Q: The target is a CRM domain-containing protein from Aeropyrum, with this sequence: MESVRTRVRRAHHGRADVIIGKAGVTREVLREIDARLEKKEVVKVKMLKTALKREEGGRRELARRVAGSLGARLMGVRGYTFILYRPRRGGSKVKRPSRRLLGSWVE

The starting binder is a nanobody with this sequence: QLQLVESGGGLVQAGGSLRLSCTASGSLIDSGWFRQGPGKEREFVAYIGFNERNTYYADSVKGRFTISRDNAKNTLYLQMNSLKSEDTAVYYCAAIFLASLGKPVWGKGTRVTVSS

The predicted pose of the binder on its target:
């Protein structure tokens, strides 16, 4: 079975699965990325420059926002692309919220 | 201004039902319901993710409570059936808004009292 690291390296050289355009991180874009993560676990996302003009933190913050919103691991940012990993076995049908998904729980 | 407002609380007999609503001032990503009973710490009740099929419940309410969301109305719901006295609490909604990356926003709460 191929390692996650090898799959991520190969994804960097492939076509992007999803593009974030001038509208930025929308519900529709997140829905598409979520669907692809359910099918293939490793998803490549491309950010257009116009999407980045809407983000104060730039491409890394946008990538972190997308990863956090979908409960995916950010496997790196390369140029205007980033790779997400979300294993189906650990989060397939029922996704347990972490204490960090909603910020501070009462602790 | 990012705001969550709960409604639907009240007094109900054990075995009864209530539906709580939480109206948001904008679109939501992750959202959920929490509660704080008398003399207890606030506890998780139910979660609904960006994908509305991604739901999760505390064991104490599973099978009795149902979380749902109407994105057109920016409204989160908690249907509470087969209520027990142990469900007596102030219920809070909490959510992360699509318009921002940051801390969750909390409502002020709505009181639910379940009488014997």
């Amino acid at each position: 079975m191929e390692s996650v690291r090898t799959r991520v390296r190969r994804a960097h050289h492939g076509r992007a699965d999803v593009i974030i355009g001038k509208a930025g991180v929308t519900r529709e874009v997140l829905r598409e990325i979520d669907a692809r993560l359910e099918k293939k676990e490793v998803v490549k996302v491309k950010m257009l420059k116009t999407a980045l003009k809407r983000e104060e933190g730039g491409r890394r913050e946008l990538a972190r926002r997308v990863a956090g919103s979908l409960g995916a691991r950010l496997m790196g940012v390369r140029g205007y692309t980033f790779i997400l990993y979300r294993p189906r076995r650990g989060g397939s049908k029922v996704k347990r919220p972490s204490r960090r998904l909603l910020g501070s729980w009462v602790e | 201004q990012l705001q969550l407002v709960e409604s639907g609380g009240g007094l109900v007999q054990a075995g009864g039902s209530l539906r709580l609503s939480c109206t948001a001032s904008g679109s939501l990503i992750d959202s959920g319901w929490f509660r704080q009973g008398p003399g207890k710490e606030r506890e998780f009740v139910a979660y609904i993710g960006f994908n509305e099929r991604n739901t999760y419940y505390a064991d104490s309410v599973k099978g009795r409570f149902t979380i749902s969301r109407d994105n057109a109305k920016n409204t989160l719901y908690l249907q509470m059936n087969s209520l027990k006295s142990e469900d007596t609490a102030v219920y809070y909604c909490a959510a992360i808004f699509l318009a921002s990356l940051g801390k969750p926003v909390w409502g002020k709460g709505t009181r639910v009292t379940v009488s014997s």

Which part of the target matters here?

A: The site is mostly helical. It includes a stretch from V25 to E38, another from R54 to G71, the loop residue R86, and L102, S104, W105 and V106 near the C terminus. All structures and changes in binding here come from computation, not measurement. Numbering runs sequentially along each chain and follows no antibody scheme. The starting nanobody, which is the current lead, has no reliable placement on the target.

Q: What happens with S to V at position 31 and L to F at position 98 of the binder?

A: The mutant scores about level with the current lead, so neither mutation is kept. Valine replaces a small polar side chain with a nonpolar one, and phenylalanine enlarges an existing hydrophobe. Neither design is placed firmly enough to read its contacts.

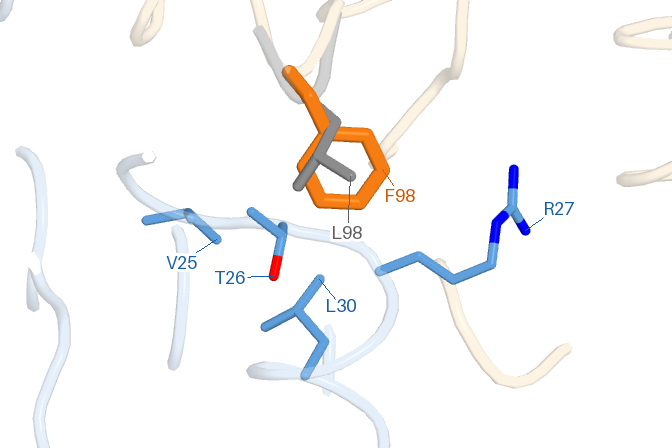
L to F at position 98 is shown near target V25, T26, R27 and L30, with the old binder laid onto the new pose, the old side chain gray, the new one orange and target residues blue. Dashes in these pictures mark polar contacts in a single prediction; the text goes by what most predictions agree on, which may be fewer bonds.

Q: How about F to Q at position 50 with P to W at position 104?

A: That is a predicted loss. One aromatic ring becomes a polar amide, while a rigid proline becomes a bulky indole. With both poses uncertain, this pair alone cannot show which mutation is responsible.

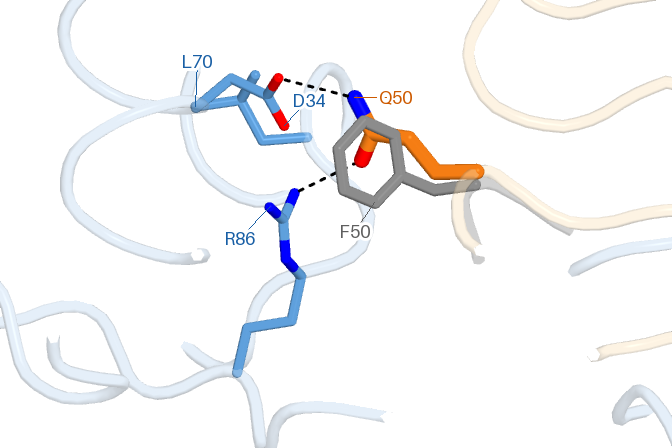
F to Q at position 50 appears beside target D34, L70 and R86, with the old binder overlaid on the new pose.

Q: And Y to R at position 47 with P to A at position 104?

A: The prediction is essentially unchanged, and the current lead stays. The mutations add a positive charge and relax a backbone constraint, but the nanobody still finds no dependable pose.

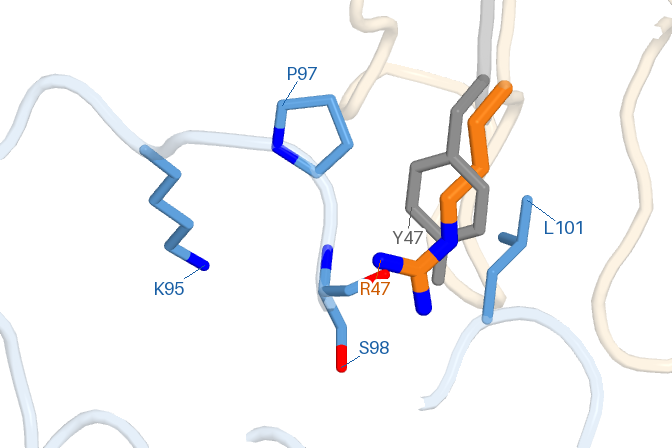
Y to R at position 47 is drawn with target K95, P97, S98 and L101.

Q: What do N to E at position 54 and L to E at position 101 do?

A: Together they score below the current lead. Negative charges replace a neutral amide and a hydrophobic side chain, but the structures are too uncertain to explain the loss.

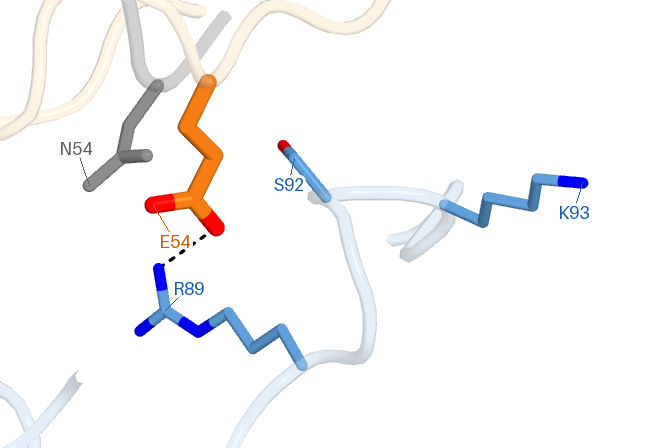
N to E at position 54 is shown with target R89, S92 and K93.

Q: What about A to R at position 99?

A: There is no clear predicted gain or loss, so the alanine stays. A long, charged side chain in place of a methyl group leaves the placement unresolved.

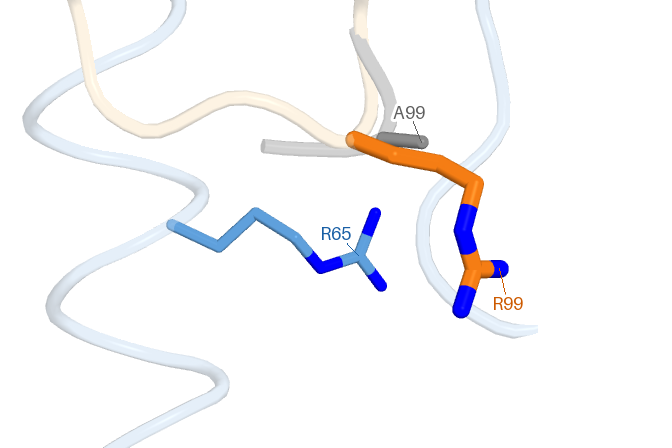
A to R at position 99 appears near target R65, with the old binder superimposed on the new pose.

Q: How does F to D at position 50 with Y to Q at position 56 fare?

A: It brings a predicted loss. Both mutations trade an aromatic ring for a polar group, which may remove useful packing surface, though there are no trustworthy contacts to confirm that.

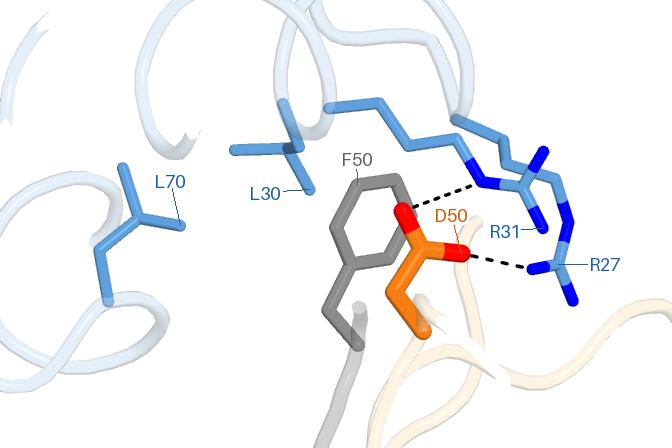
F to D at position 50 is drawn with target R27, L30, R31 and L70.

Q: And F to Q at position 50 by itself?

A: This also scores below the current lead, so the glutamine causes a loss even without the tryptophan at position 104. The pose remains uncertain, but every mutant with a polar residue at binder position 50 has lost ground, suggesting that the hydrophobic ring is useful.

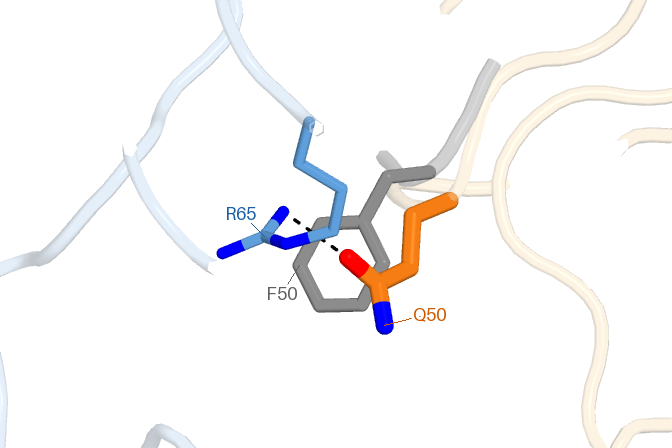
F to Q at position 50 is shown near target R65, with the old binder laid over the new pose.

Q: What comes of I to L at position 29?

A: A large predicted gain follows, and this mutant becomes the current lead. The nanobody now has a defined pose, in which its L29 rests against target L30, R65 and S69, and its backbone there hydrogen bonds to S69. Leucine is the same size as isoleucine but branches one carbon farther from the backbone. That shape may let the loop settle against the target helices, although the isoleucine has no reliable contacts for comparison.

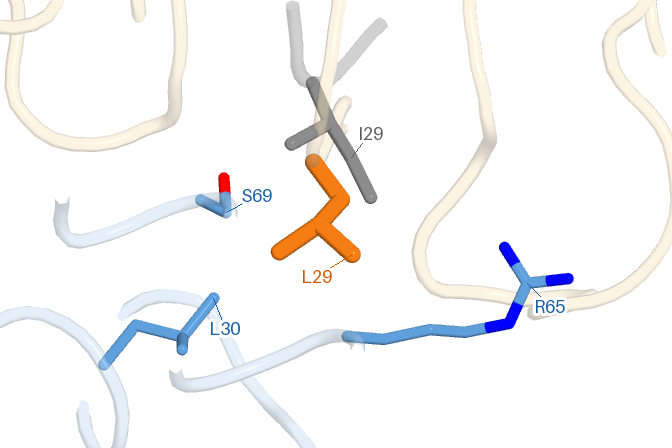
I to L at position 29 appears with target L30, R65 and S69.

Q: On that background, what about G to R at position 49 and L to F at position 101?

A: The mutant scores far below the current lead. Binder G49 only grazes target S69, whereas the arginine hydrogen bonds to its backbone. Binder L101 lies against target V25 and E55 and makes a backbone hydrogen bond to R65. The phenylalanine touches V25 and R65, but gives up E55 and that bond.

The pose also shifts, taking binder L29 off target R65 and S69 and bringing binder R69 near the like charge of target R27. Added bulk probably displaces the nanobody, but the blame cannot be assigned to either mutation.

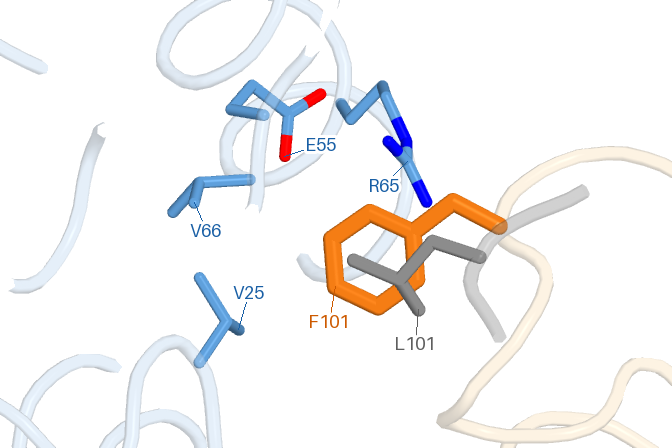
L to F at position 101 is drawn with target V25, E55, R65 and V66.

Q: What does N to T at position 54 do?

A: It gives a predicted loss. Binder N54 hydrogen bonds to the backbone of target G68 and S69, while threonine simply sits against G71. Binder N51 also exchanges its backbone bond with target S69 for a bond to the backbone of L70. The asparagine amide seems to reach backbone groups that the shorter, branched threonine cannot.

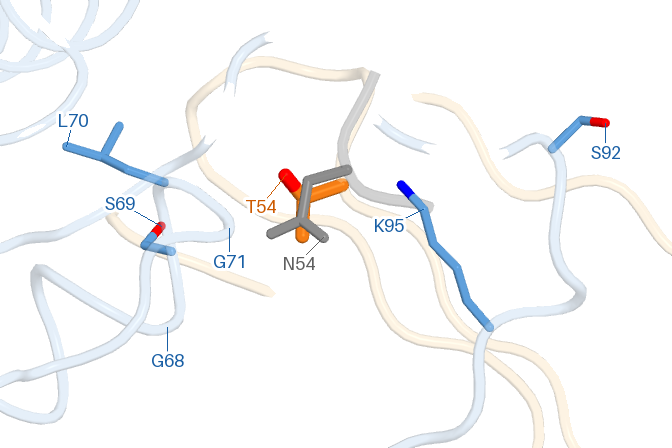
N to T at position 54 is shown with target G68, S69, L70 and G71.

Q: How about Y to F at position 47 with L to I at position 98?

A: The predicted loss is large, and the pose is no longer reliable. In the current lead, binder Y47 contacts target P97, and binder L98 nestles against target T26, R27 and L30. Removing a hydroxyl and moving a branch point look conservative, yet either change, or both, may spoil the fit.

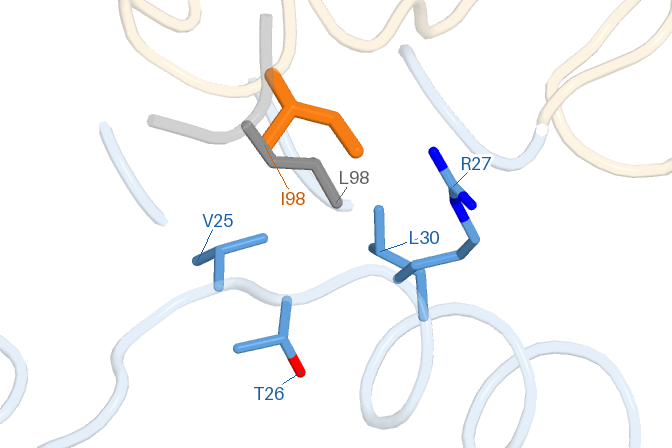
L to I at position 98 appears beside target V25, T26, R27 and L30.

Q: What happens with F to W at position 50?

A: It scores far below the current lead. Binder F50 fits among target R27, L30, R31 and L70, with its backbone hydrogen bonded to S69. Tryptophan keeps L30, R31 and L70 and reaches D34, but loses the R27 packing and the bonding to S69. As the pose shifts, binder L29 and D30 lose their hydrogen bonds to target S69, and binder N51 loses its bond to target D34. The indole is probably too large for a spot that also seems to disfavor smaller polar residues.

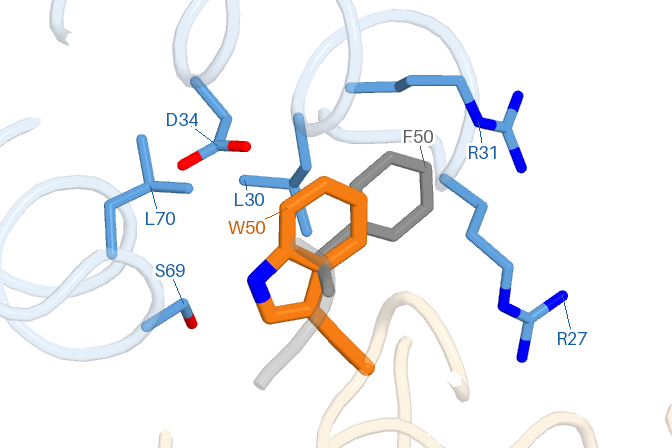
F to W at position 50 is drawn with target R27, L30, R31, D34, S69 and L70.

Q: And F to W at position 50 combined with P to I at position 104?

A: Again there is a large predicted loss. Binder I104 touches target W105, as the proline does. Binder W50 now hydrogen bonds with target R27 and S69, but the pose still moves and binder L29 comes away from target R65 and S69. The isoleucine does not rescue the tryptophan.

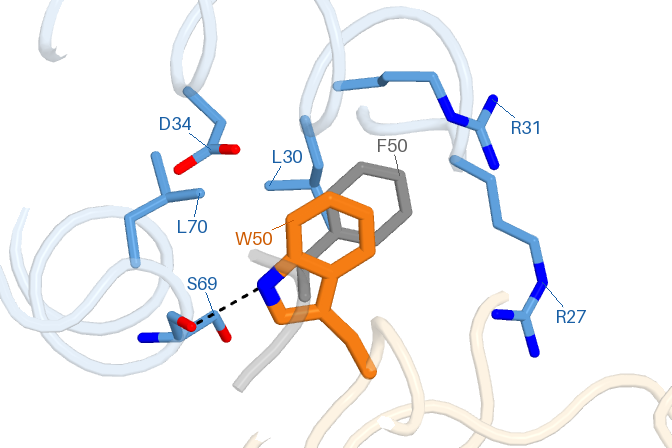
F to W at position 50 is shown in the double mutant with target R27, L30, R31, D34, S69 and L70.

Q: What about G to N at position 32 with P to K at position 104?

A: This pair scores above the current lead and replaces it, so N32 and K104 join L29. Binder K104 keeps the proline's contact with target W105 and adds a hydrogen bond to the backbone of target S104. Lysine suits that role, with a hydrocarbon stem for packing and an amine at its tip. Binder G32 only brushes target W105, and N32 lightly touches both that residue and target L102.

Elsewhere, backbone hydrogen bonds from binder L29 to target S69 and from binder G102 to target R65 disappear, as does the packing of binder D30 against target W105. The lysine's new bond could explain the gain, but neither mutation is tested alone.

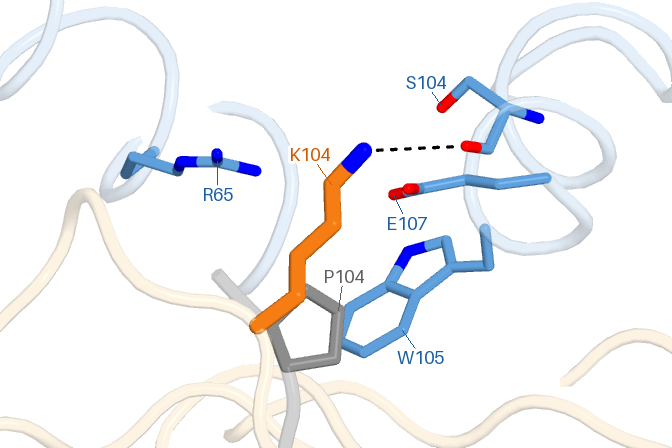
P to K at position 104 appears with target R65, S104, W105 and E107.

Q: What does S to A at position 100 do?

A: The mutant scores about the same as the current lead and is not kept. Neither residue makes a lasting contact with the target, so the hydroxyl appears dispensable.

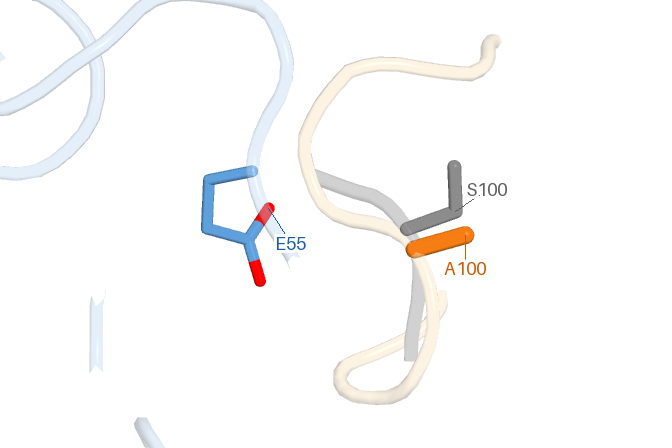
S to A at position 100 is drawn with target E55.

Q: And S to K at position 100?

A: That too leaves the prediction about even, and the serine stays. Despite its length and positive charge, the lysine finds no steady partner, not even the acidic target E55.

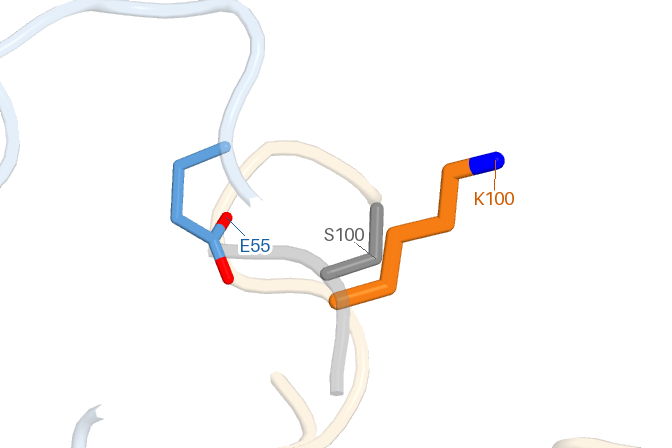
S to K at position 100 is shown with target E55.

Q: Which design comes out best overall?

A: It is the one carrying I to L at position 29, G to N at position 32 and P to K at position 104. It scores far above the start, and its interface is predicted with moderate confidence.

Its sequence is: QLQLVESGGGLVQAGGSLRLSCTASGSLLDSNWFRQGPGKEREFVAYIGFNERNTYYADSVKGRFTISRDNAKNTLYLQMNSLKSEDTAVYYCAAIFLASLGKKVWGKGTRVTVSS

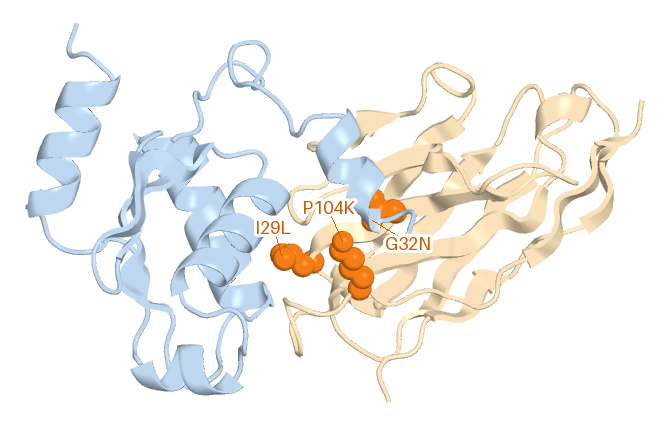
The whole final complex is shown with the target pale blue, the binder pale orange and the side chains that differ from the start as orange spheres.

Q: What does this target want from a binder?

A: The predictions favor closely fitted hydrophobic side chains around target L30: leucine at binder position 29, phenylalanine at 50, and probably leucines at 98 and nearby 101, though those last positions change only in paired mutations. Beside them, the favored design hydrogen bonds to target G68 or S69 through binder D30, Y47, N54 and the backbone of F50 and N51, while binder R53 forms a salt bridge with target E38.

A second patch gathers binder F34, A94, I96, K104 and W106 around target W105. There the predictions favor lysine at binder position 104 together with asparagine at 32, whereas position 100 tolerates serine, alanine or lysine.

They disfavor polar residues or tryptophan at position 50 and threonine at 54, along with the pairs R49 with F101, F47 with I98, and E54 with E101. Above all, they argue against extra bulk that moves binder L29 and F50 out of their fit around target S69, even when it creates new contacts.